# Nanobody substitutions against ATP synthase subunit epsilon

The target is F0F1 ATP synthase subunit epsilon from Bdellovibrionales.

Target sequence: MQLSLISPDKLVFNNKAVSSIAVVSTEGCLQVLKGHAPLLTTLGKGALKFYDINKKAFSSYFVEGGYLEVSPQGNVLILAETLKD

Starting nanobody (numbered sequentially, without an antibody scheme): QVQLVESGGGLVQPGGSLRLSCAASGSVSKINSMGWYRQAPGKQRELVAHIIADTWIKYADSVKGRFTISRDNAKNTVYLQMNSLKPEDTAVYYCNEASISSLLKRLRGEPAYESWGQGTQVTVSS

Backbone model:
Amino acid sequence: MQLSLISPDKLVFNNKAVSSIAVVSTEGCLQVLKGHAPLLTTLGKGALKFYDINKKAFSSYFVEGGYLEVSPQGNVLILAETLKD
Amino acid sequence: QVQLVESGGGLVQPGGSLRLSCAASGSVSKINSMGWYRQAPGKQRELVAHIIADTWIKYADSVKGRFTISRDNAKNTVYLQMNSLKPEDTAVYYCNEASISSLLKRLRGEPAYESWGQGTQVTVSS
Repeated sequence: MQLSLISPDKLVFNNKAVSSIAVVSTEGCLQVLKGHAPLLTTLGKGALKFYDINKKAFSSYFVEGGYLEVSPQGNVLILAETLKD
Repeated sequence: QVQLVESGGGLVQPGGSLRLSCAASGSVSKINSMGWYRQAPGKQRELVAHIIADTWIKYADSVKGRFTISRDNAKNTVYLQMNSLKPEDTAVYYCNEASISSLLKRLRGEPAYESWGQGTQVTVSS
């Protein structure tokens, strides 16, 4: 599963190999794993946490507003309105 | 202010190919969304393909496998390669550009400015 993270001023990373993504959507907490159905949702205020396969570790950001899409291929795009380490 | 100019439209037989180009004048960030919409007579404008930050590509189901979007940031140009063209692909094709901030505003249901070209006609007929 690959994750891309974009803020209004930069591409934070592109097609990062991840095994799990946890984020706060406007409808509640959301977890994306391999095989997740296609999805479009807006993001609320909260942690973005994901397992980086190459680093073998979790990484975390704080997101305030945004958009998440899971493609039919199972890849994930996050557009973050505000993004903090 | 970004100005968009489409080219490459024309008349083609079913099964044929065309390549559309959209040149942007002015400064366009490589992370912005650029893409193609189309409008057939009597129909609403619909998404054909868009590309965000050279990494995220989305196609309409009706063109998947036949059309390819690509982007040349050095030339501020987005392309649409259209293969296996069908009569139902007949439409005016419009280029679009939007910043990430504009996309996020639109997703929240807020007014947002986007740039549009004037359109190029594609006609698929025997």

Every structure and every gain, loss or tie in binding below is computed rather than measured.

## I52F

Q: Is the binder's I52F variant predicted to improve on the parent sequence, the best design so far?

A: No, it is a large regression. In CDR2, I52 only grazes target I6 and L77, and with phenylalanine the complex cannot be modelled reliably. A rigid ring may not fit here.

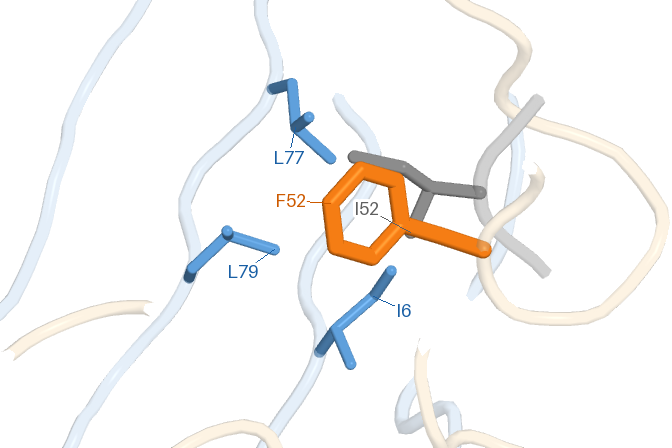
I52F near target I6, L77 and L79, with the old side chain gray, the new one orange and target residues blue. Only one of the repeated predictions is pictured each time, with dashes for its possible hydrogen bonds; the text follows the consensus of the predictions, so the two can differ.

## I31Y

Q: Does I31Y impair predicted binding?

A: Yes, severely. I31, in CDR1, rests against target D9, K10 and L11. The tyrosine design has no dependable docked structure, so the cause is uncertain, though bulk is a plausible one.

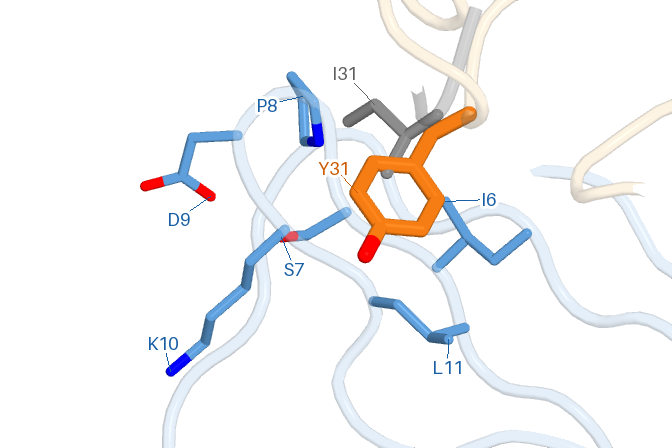
I31Y beside target D9, K10 and L11.

## I52W

Q: Is I52W expected to improve, impair or maintain binding?

A: It likely impairs it greatly. Tryptophan, like phenylalanine, leaves the binder without a convincing placement. Isoleucine's light touch on target I6 and L77 apparently does not mean there is room to spare.

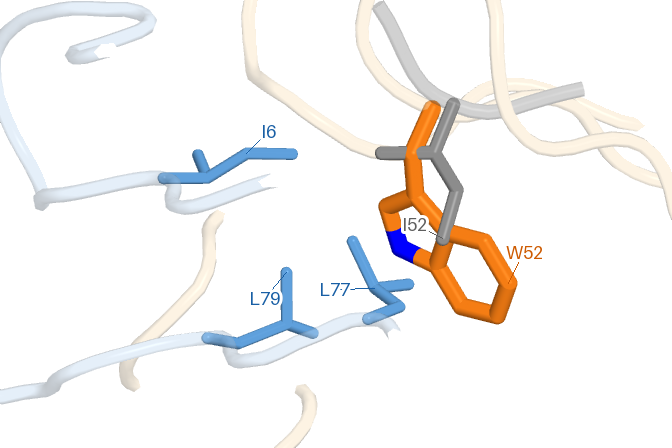
I52W near target I6, L77 and L79.

## T55S

Q: In which direction does T55S push predicted binding?

A: Upward, and this design becomes the parent sequence. In CDR2, T55 hydrogen-bonds to target N14 and N15 and leans on N14. Serine, a methyl group smaller, keeps only the N14 hydrogen bond, and binder I31 loses target D9. These losses do not explain the gain.

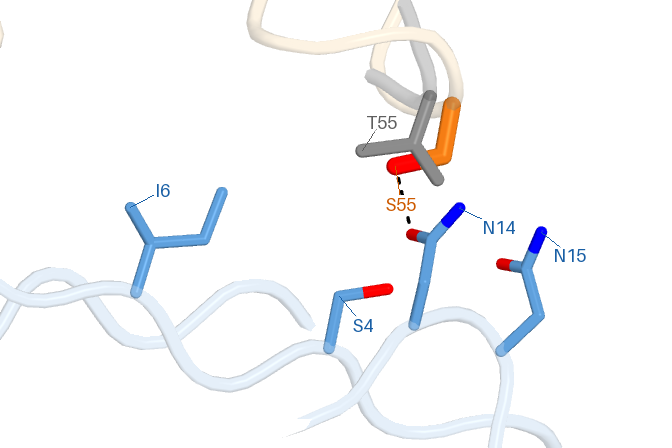
T55S beside target N14 and N15.

## I31T

Q: Does I31T represent a predicted improvement?

A: No, a large regression. Threonine retains isoleucine's contacts with target K10 and L11 and adds I6, while binder I100 reaches target L79. Despite the extra contacts, a hydroxyl may be poorly suited to the greasy surface of I6 and L11.

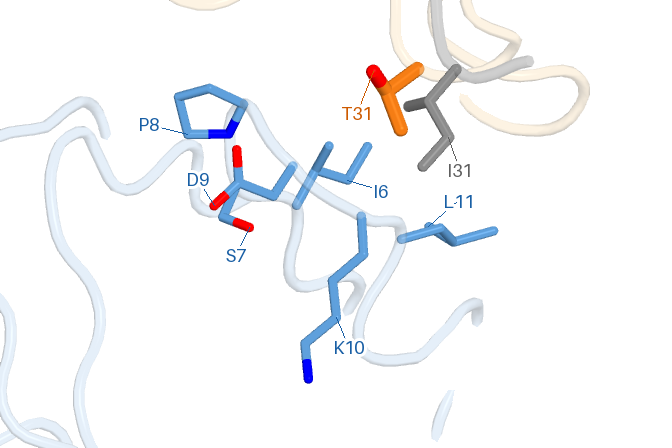
I31T beside target I6, K10 and L11.

## S55V/L103Y

Q: Is S55V/L103Y predicted to impair binding?

A: Yes, binding is impaired. Valine trades the hydrogen bond to target N14 for nonpolar contact with L11 and N14. In CDR3, tyrosine meets target L79 as leucine did, and binder I52 now touches L79 too. Neither substitution can be blamed individually.

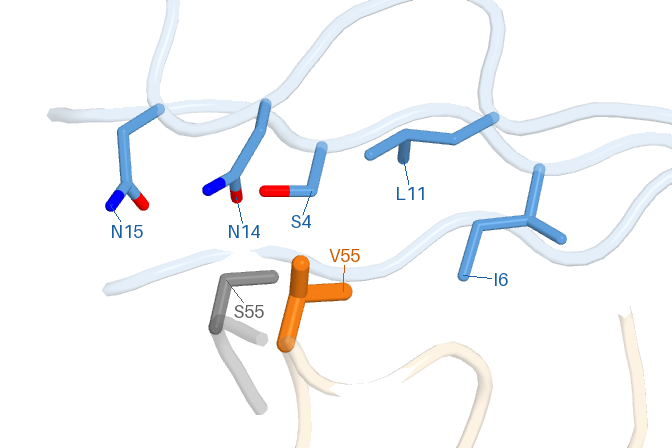
S55V beside target L11 and N14.

## I52F, with serine at 55

Q: Should I52F improve, impair or maintain predicted binding in this parent sequence?

A: It likely impairs it greatly. Again no trustworthy complex emerges, so serine at binder position 55 does not help a ring fit near target I6 and L77.

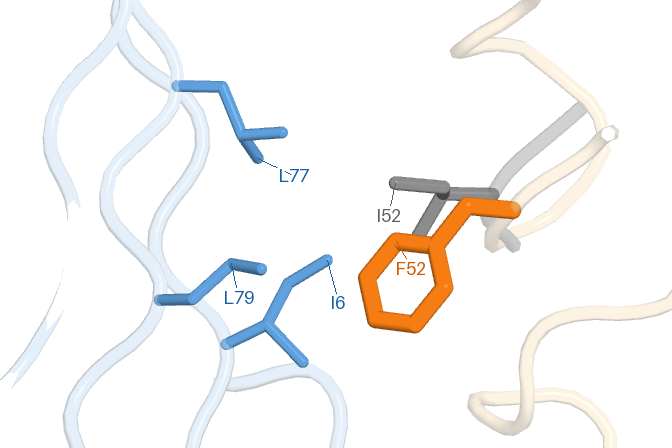
I52F near target I6, L77 and L79.

## L104S

Q: Which way does L104S move predicted binding?

A: Downward. L104, in CDR3, lies across target G66, L79 and E81, whereas serine reaches only E81, forming a hydrogen bond. Binder I52 and A53 gain contacts around target I6, but S55 loses its bond to target N14, and W56 loses target S71 and N75. The new hydrogen bond probably cannot replace leucine's nonpolar coverage.

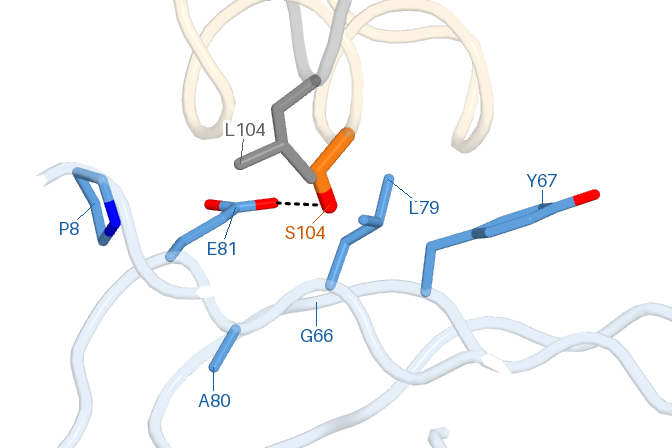
L104S beside target G66, L79 and E81.

## S33V/S55V

Q: Is the S33V/S55V variant a predicted improvement?

A: Yes, an improvement, and both substitutions enter the parent sequence. Position 33, in CDR1, makes no lasting target contact with either side chain. V55 again exchanges the hydrogen bond to target N14 for contact with L11 and N14. Binder I31 loses target L11, and binder K58 loses its salt bridge to target E69. Valine at 33 might support the loop's shape, but neither substitution is tested alone.

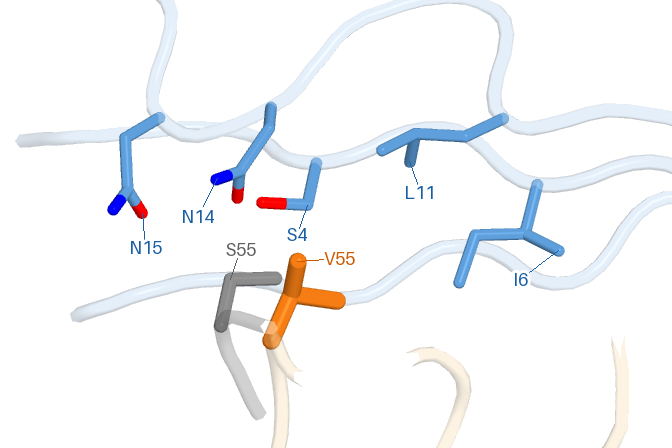
S55V beside target L11 and N14.

## K30S/R108K

Q: Does K30S/R108K impair predicted binding?

A: No, binding is left intact, and the parent sequence stays. In CDR1, K30 has no steady partner and serine merely brushes target D9. In CDR3, lysine preserves arginine's positive charge and salt bridge to target E81, which probably explains the tolerance.

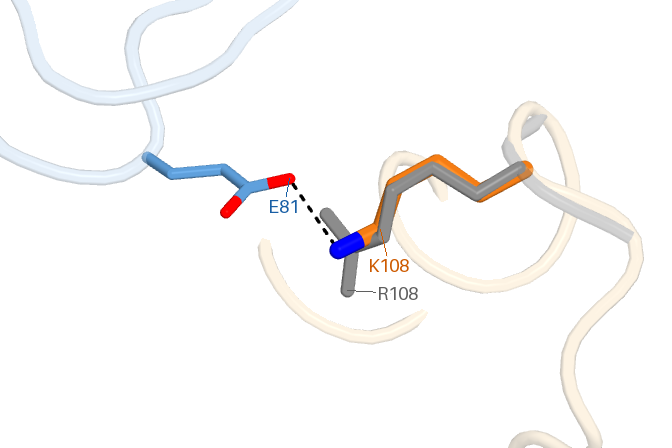
R108K beside target E81.

## W56K

Q: Is W56K expected to improve, impair or maintain binding?

A: It likely impairs it. The CDR2 tryptophan covers target E69, S71, N75, V76 and L77. Lysine forms a salt bridge with E69 and keeps L77, while binder V55 gains target I6. A slender charged chain seems a poor replacement for a broad ring on these strands.

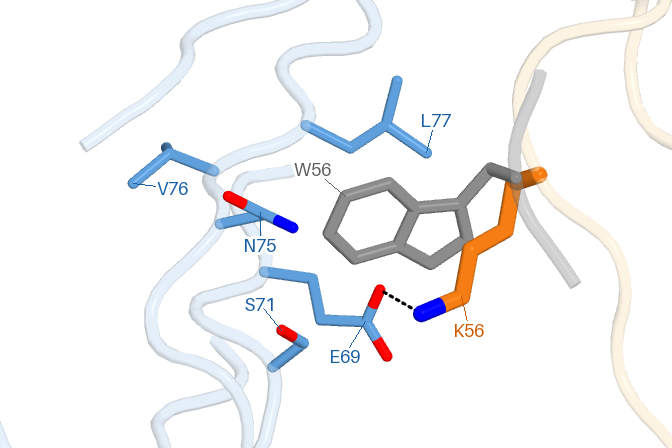
W56K beside target E69, S71, N75, V76 and L77.

## I31Y/V55Y

Q: In which direction does I31Y/V55Y push predicted binding?

A: Sharply downward. Y31 touches target D9, K10 and L11, where isoleucine touches only K10, and Y55 keeps valine's partners, L11 and N14. The contacts do not explain the drop. It agrees with the earlier I31Y result, leaving the share due to V55Y unknown.

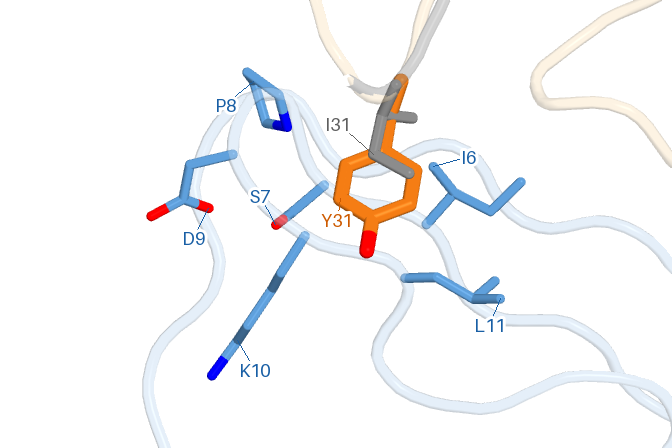
I31Y beside target D9, K10 and L11.

## K30S

Q: Does K30S alone represent a predicted improvement?

A: No, binding is neither better nor worse, and the substitution is not kept. Lysine has no stable contact to lose, and serine only skims target D9, suggesting that this position contributes little.

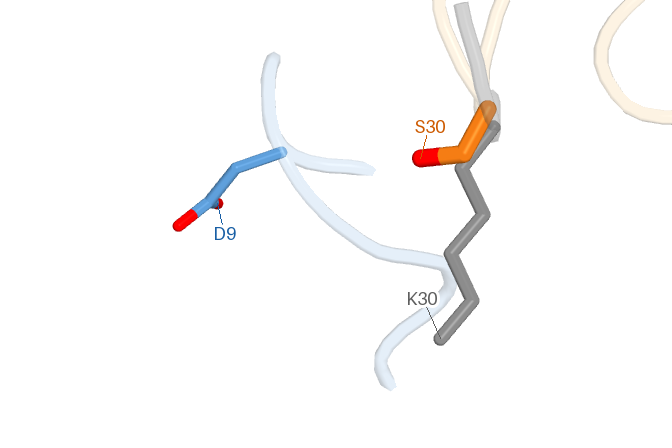
K30S near target D9.

## I31M/R108H

Q: Is I31M/R108H predicted to impair binding?

A: Yes, binding is impaired. Methionine extends the contact from target K10 to D9 and L11. Histidine, shorter than arginine and mostly uncharged, gives up the salt bridge to target E81 and touches T42. Target I6 gains binder A53 but loses binder I100. The missing bridge is a plausible cause, though either substitution could be responsible.

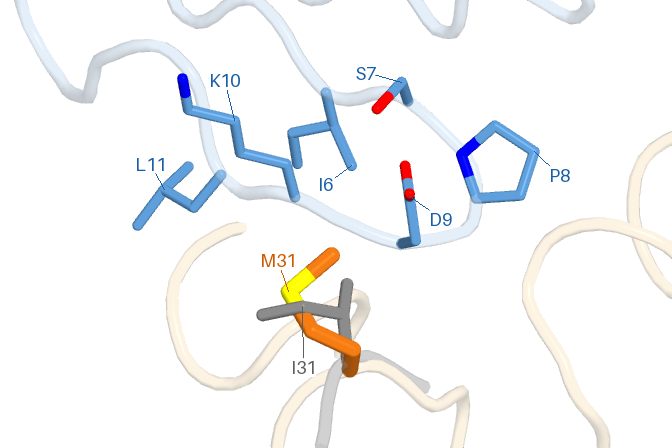
I31M beside target D9, K10 and L11.

## L103Y/R108K

Q: Should L103Y/R108K improve, impair or maintain predicted binding?

A: It likely maintains it, and the parent sequence is unchanged. Tyrosine keeps leucine's contact with target L79, and lysine keeps the bridge to target E81. The ring appears tolerable here, so the earlier S55V/L103Y loss cannot simply be pinned on it.

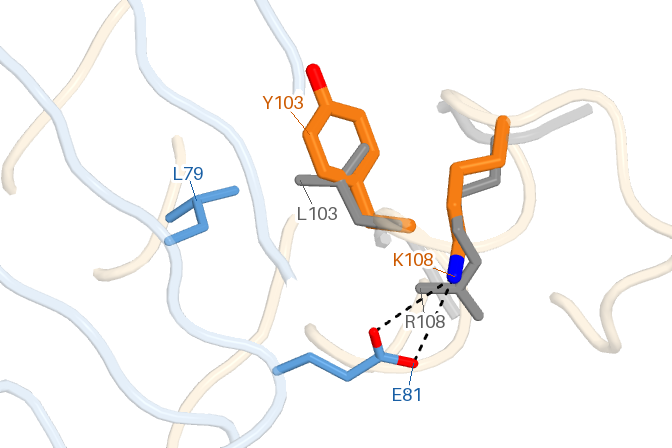
L103Y and R108K beside target L79 and E81.

## I100L/L104D

Q: Which way does I100L/L104D move predicted binding?

A: Far downward. In the parent sequence's CDR3, I100 sits against target I6 and P8, and L104 against G66, L79 and E81. The variant cannot be placed with confidence. Aspartate could both forfeit nonpolar contact and repel target E81, but this design does not separate the substitutions.

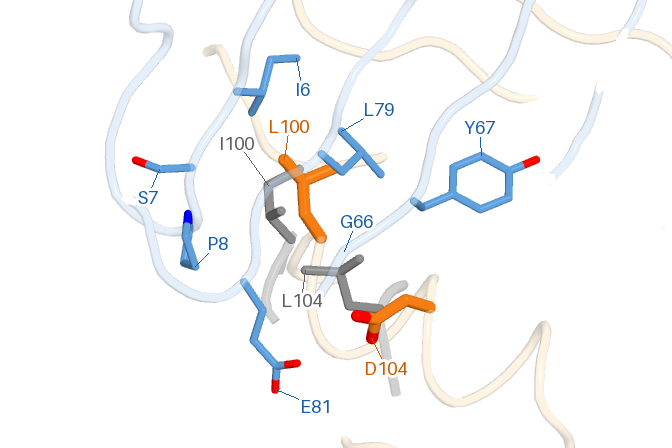
I100L and L104D laid onto the parent sequence's pose, near target I6, P8, L79 and E81.

## I100L

Q: Is I100L alone a predicted improvement?

A: No, a regression. Leucine keeps target I6 and P8 and adds S7 and L79. Binder I31 gains target P8, but binder L103 loses target L79. Leucine's different branching may disturb its neighbors. The loss is milder than with I100L/L104D, suggesting that aspartate adds harm of its own.

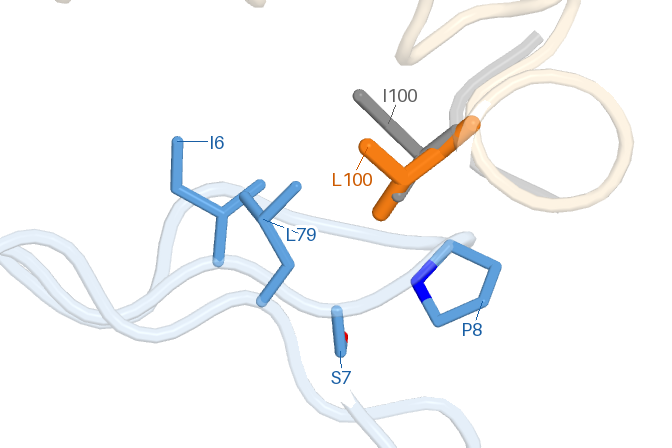
I100L beside target I6, S7, P8 and L79.

## The overall best design

The S33V/S55V design is best, differing from the start by S33V/T55V. It is predicted to bind far better than the starting nanobody, with moderate confidence in the modelled interface.

Final sequence: QVQLVESGGGLVQPGGSLRLSCAASGSVSKINVMGWYRQAPGKQRELVAHIIADVWIKYADSVKGRFTISRDNAKNTVYLQMNSLKPEDTAVYYCNEASISSLLKRLRGEPAYESWGQGTQVTVSS

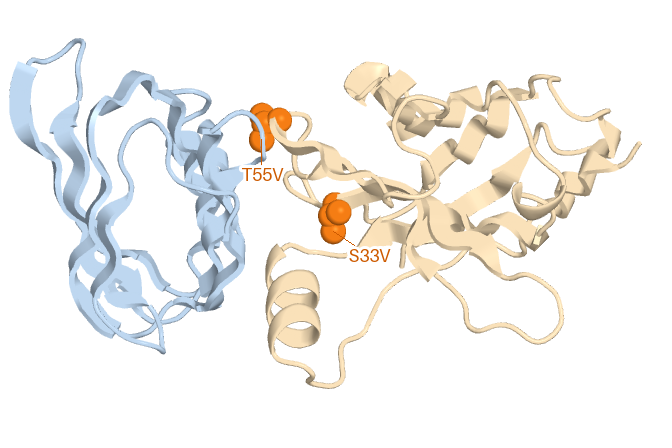
The final complex, with the target pale blue, the binder pale orange and the substituted side chains V33 and V55 as orange spheres.

## What this target wants from a binder

The predictions favor largely nonpolar coverage of the target's strands and adjoining loops. That means a broad aromatic W56 over target E69, S71 and N75 through L77, isoleucine at 100 against target I6 and P8, and leucine at 104 across target G66, L79 and E81. Binder L103 meets target L79 and can apparently be tyrosine, while binder L107 contacts target Y67 but is never varied.

They also favor arginine or lysine at binder position 108, opposite target E81, and isoleucine at 31 and 52. Near target N14, serine at 55 outperforms threonine, and valine does better still when accompanied by V33. Position 30 accepts lysine or serine.

The predictions argue against aromatic rings at 31 or 52, threonine at 31, lysine at 56, leucine at 100, and small polar or acidic side chains at 104. Added contacts alone are a poor guide, since several designs gain them and still lose predicted binding.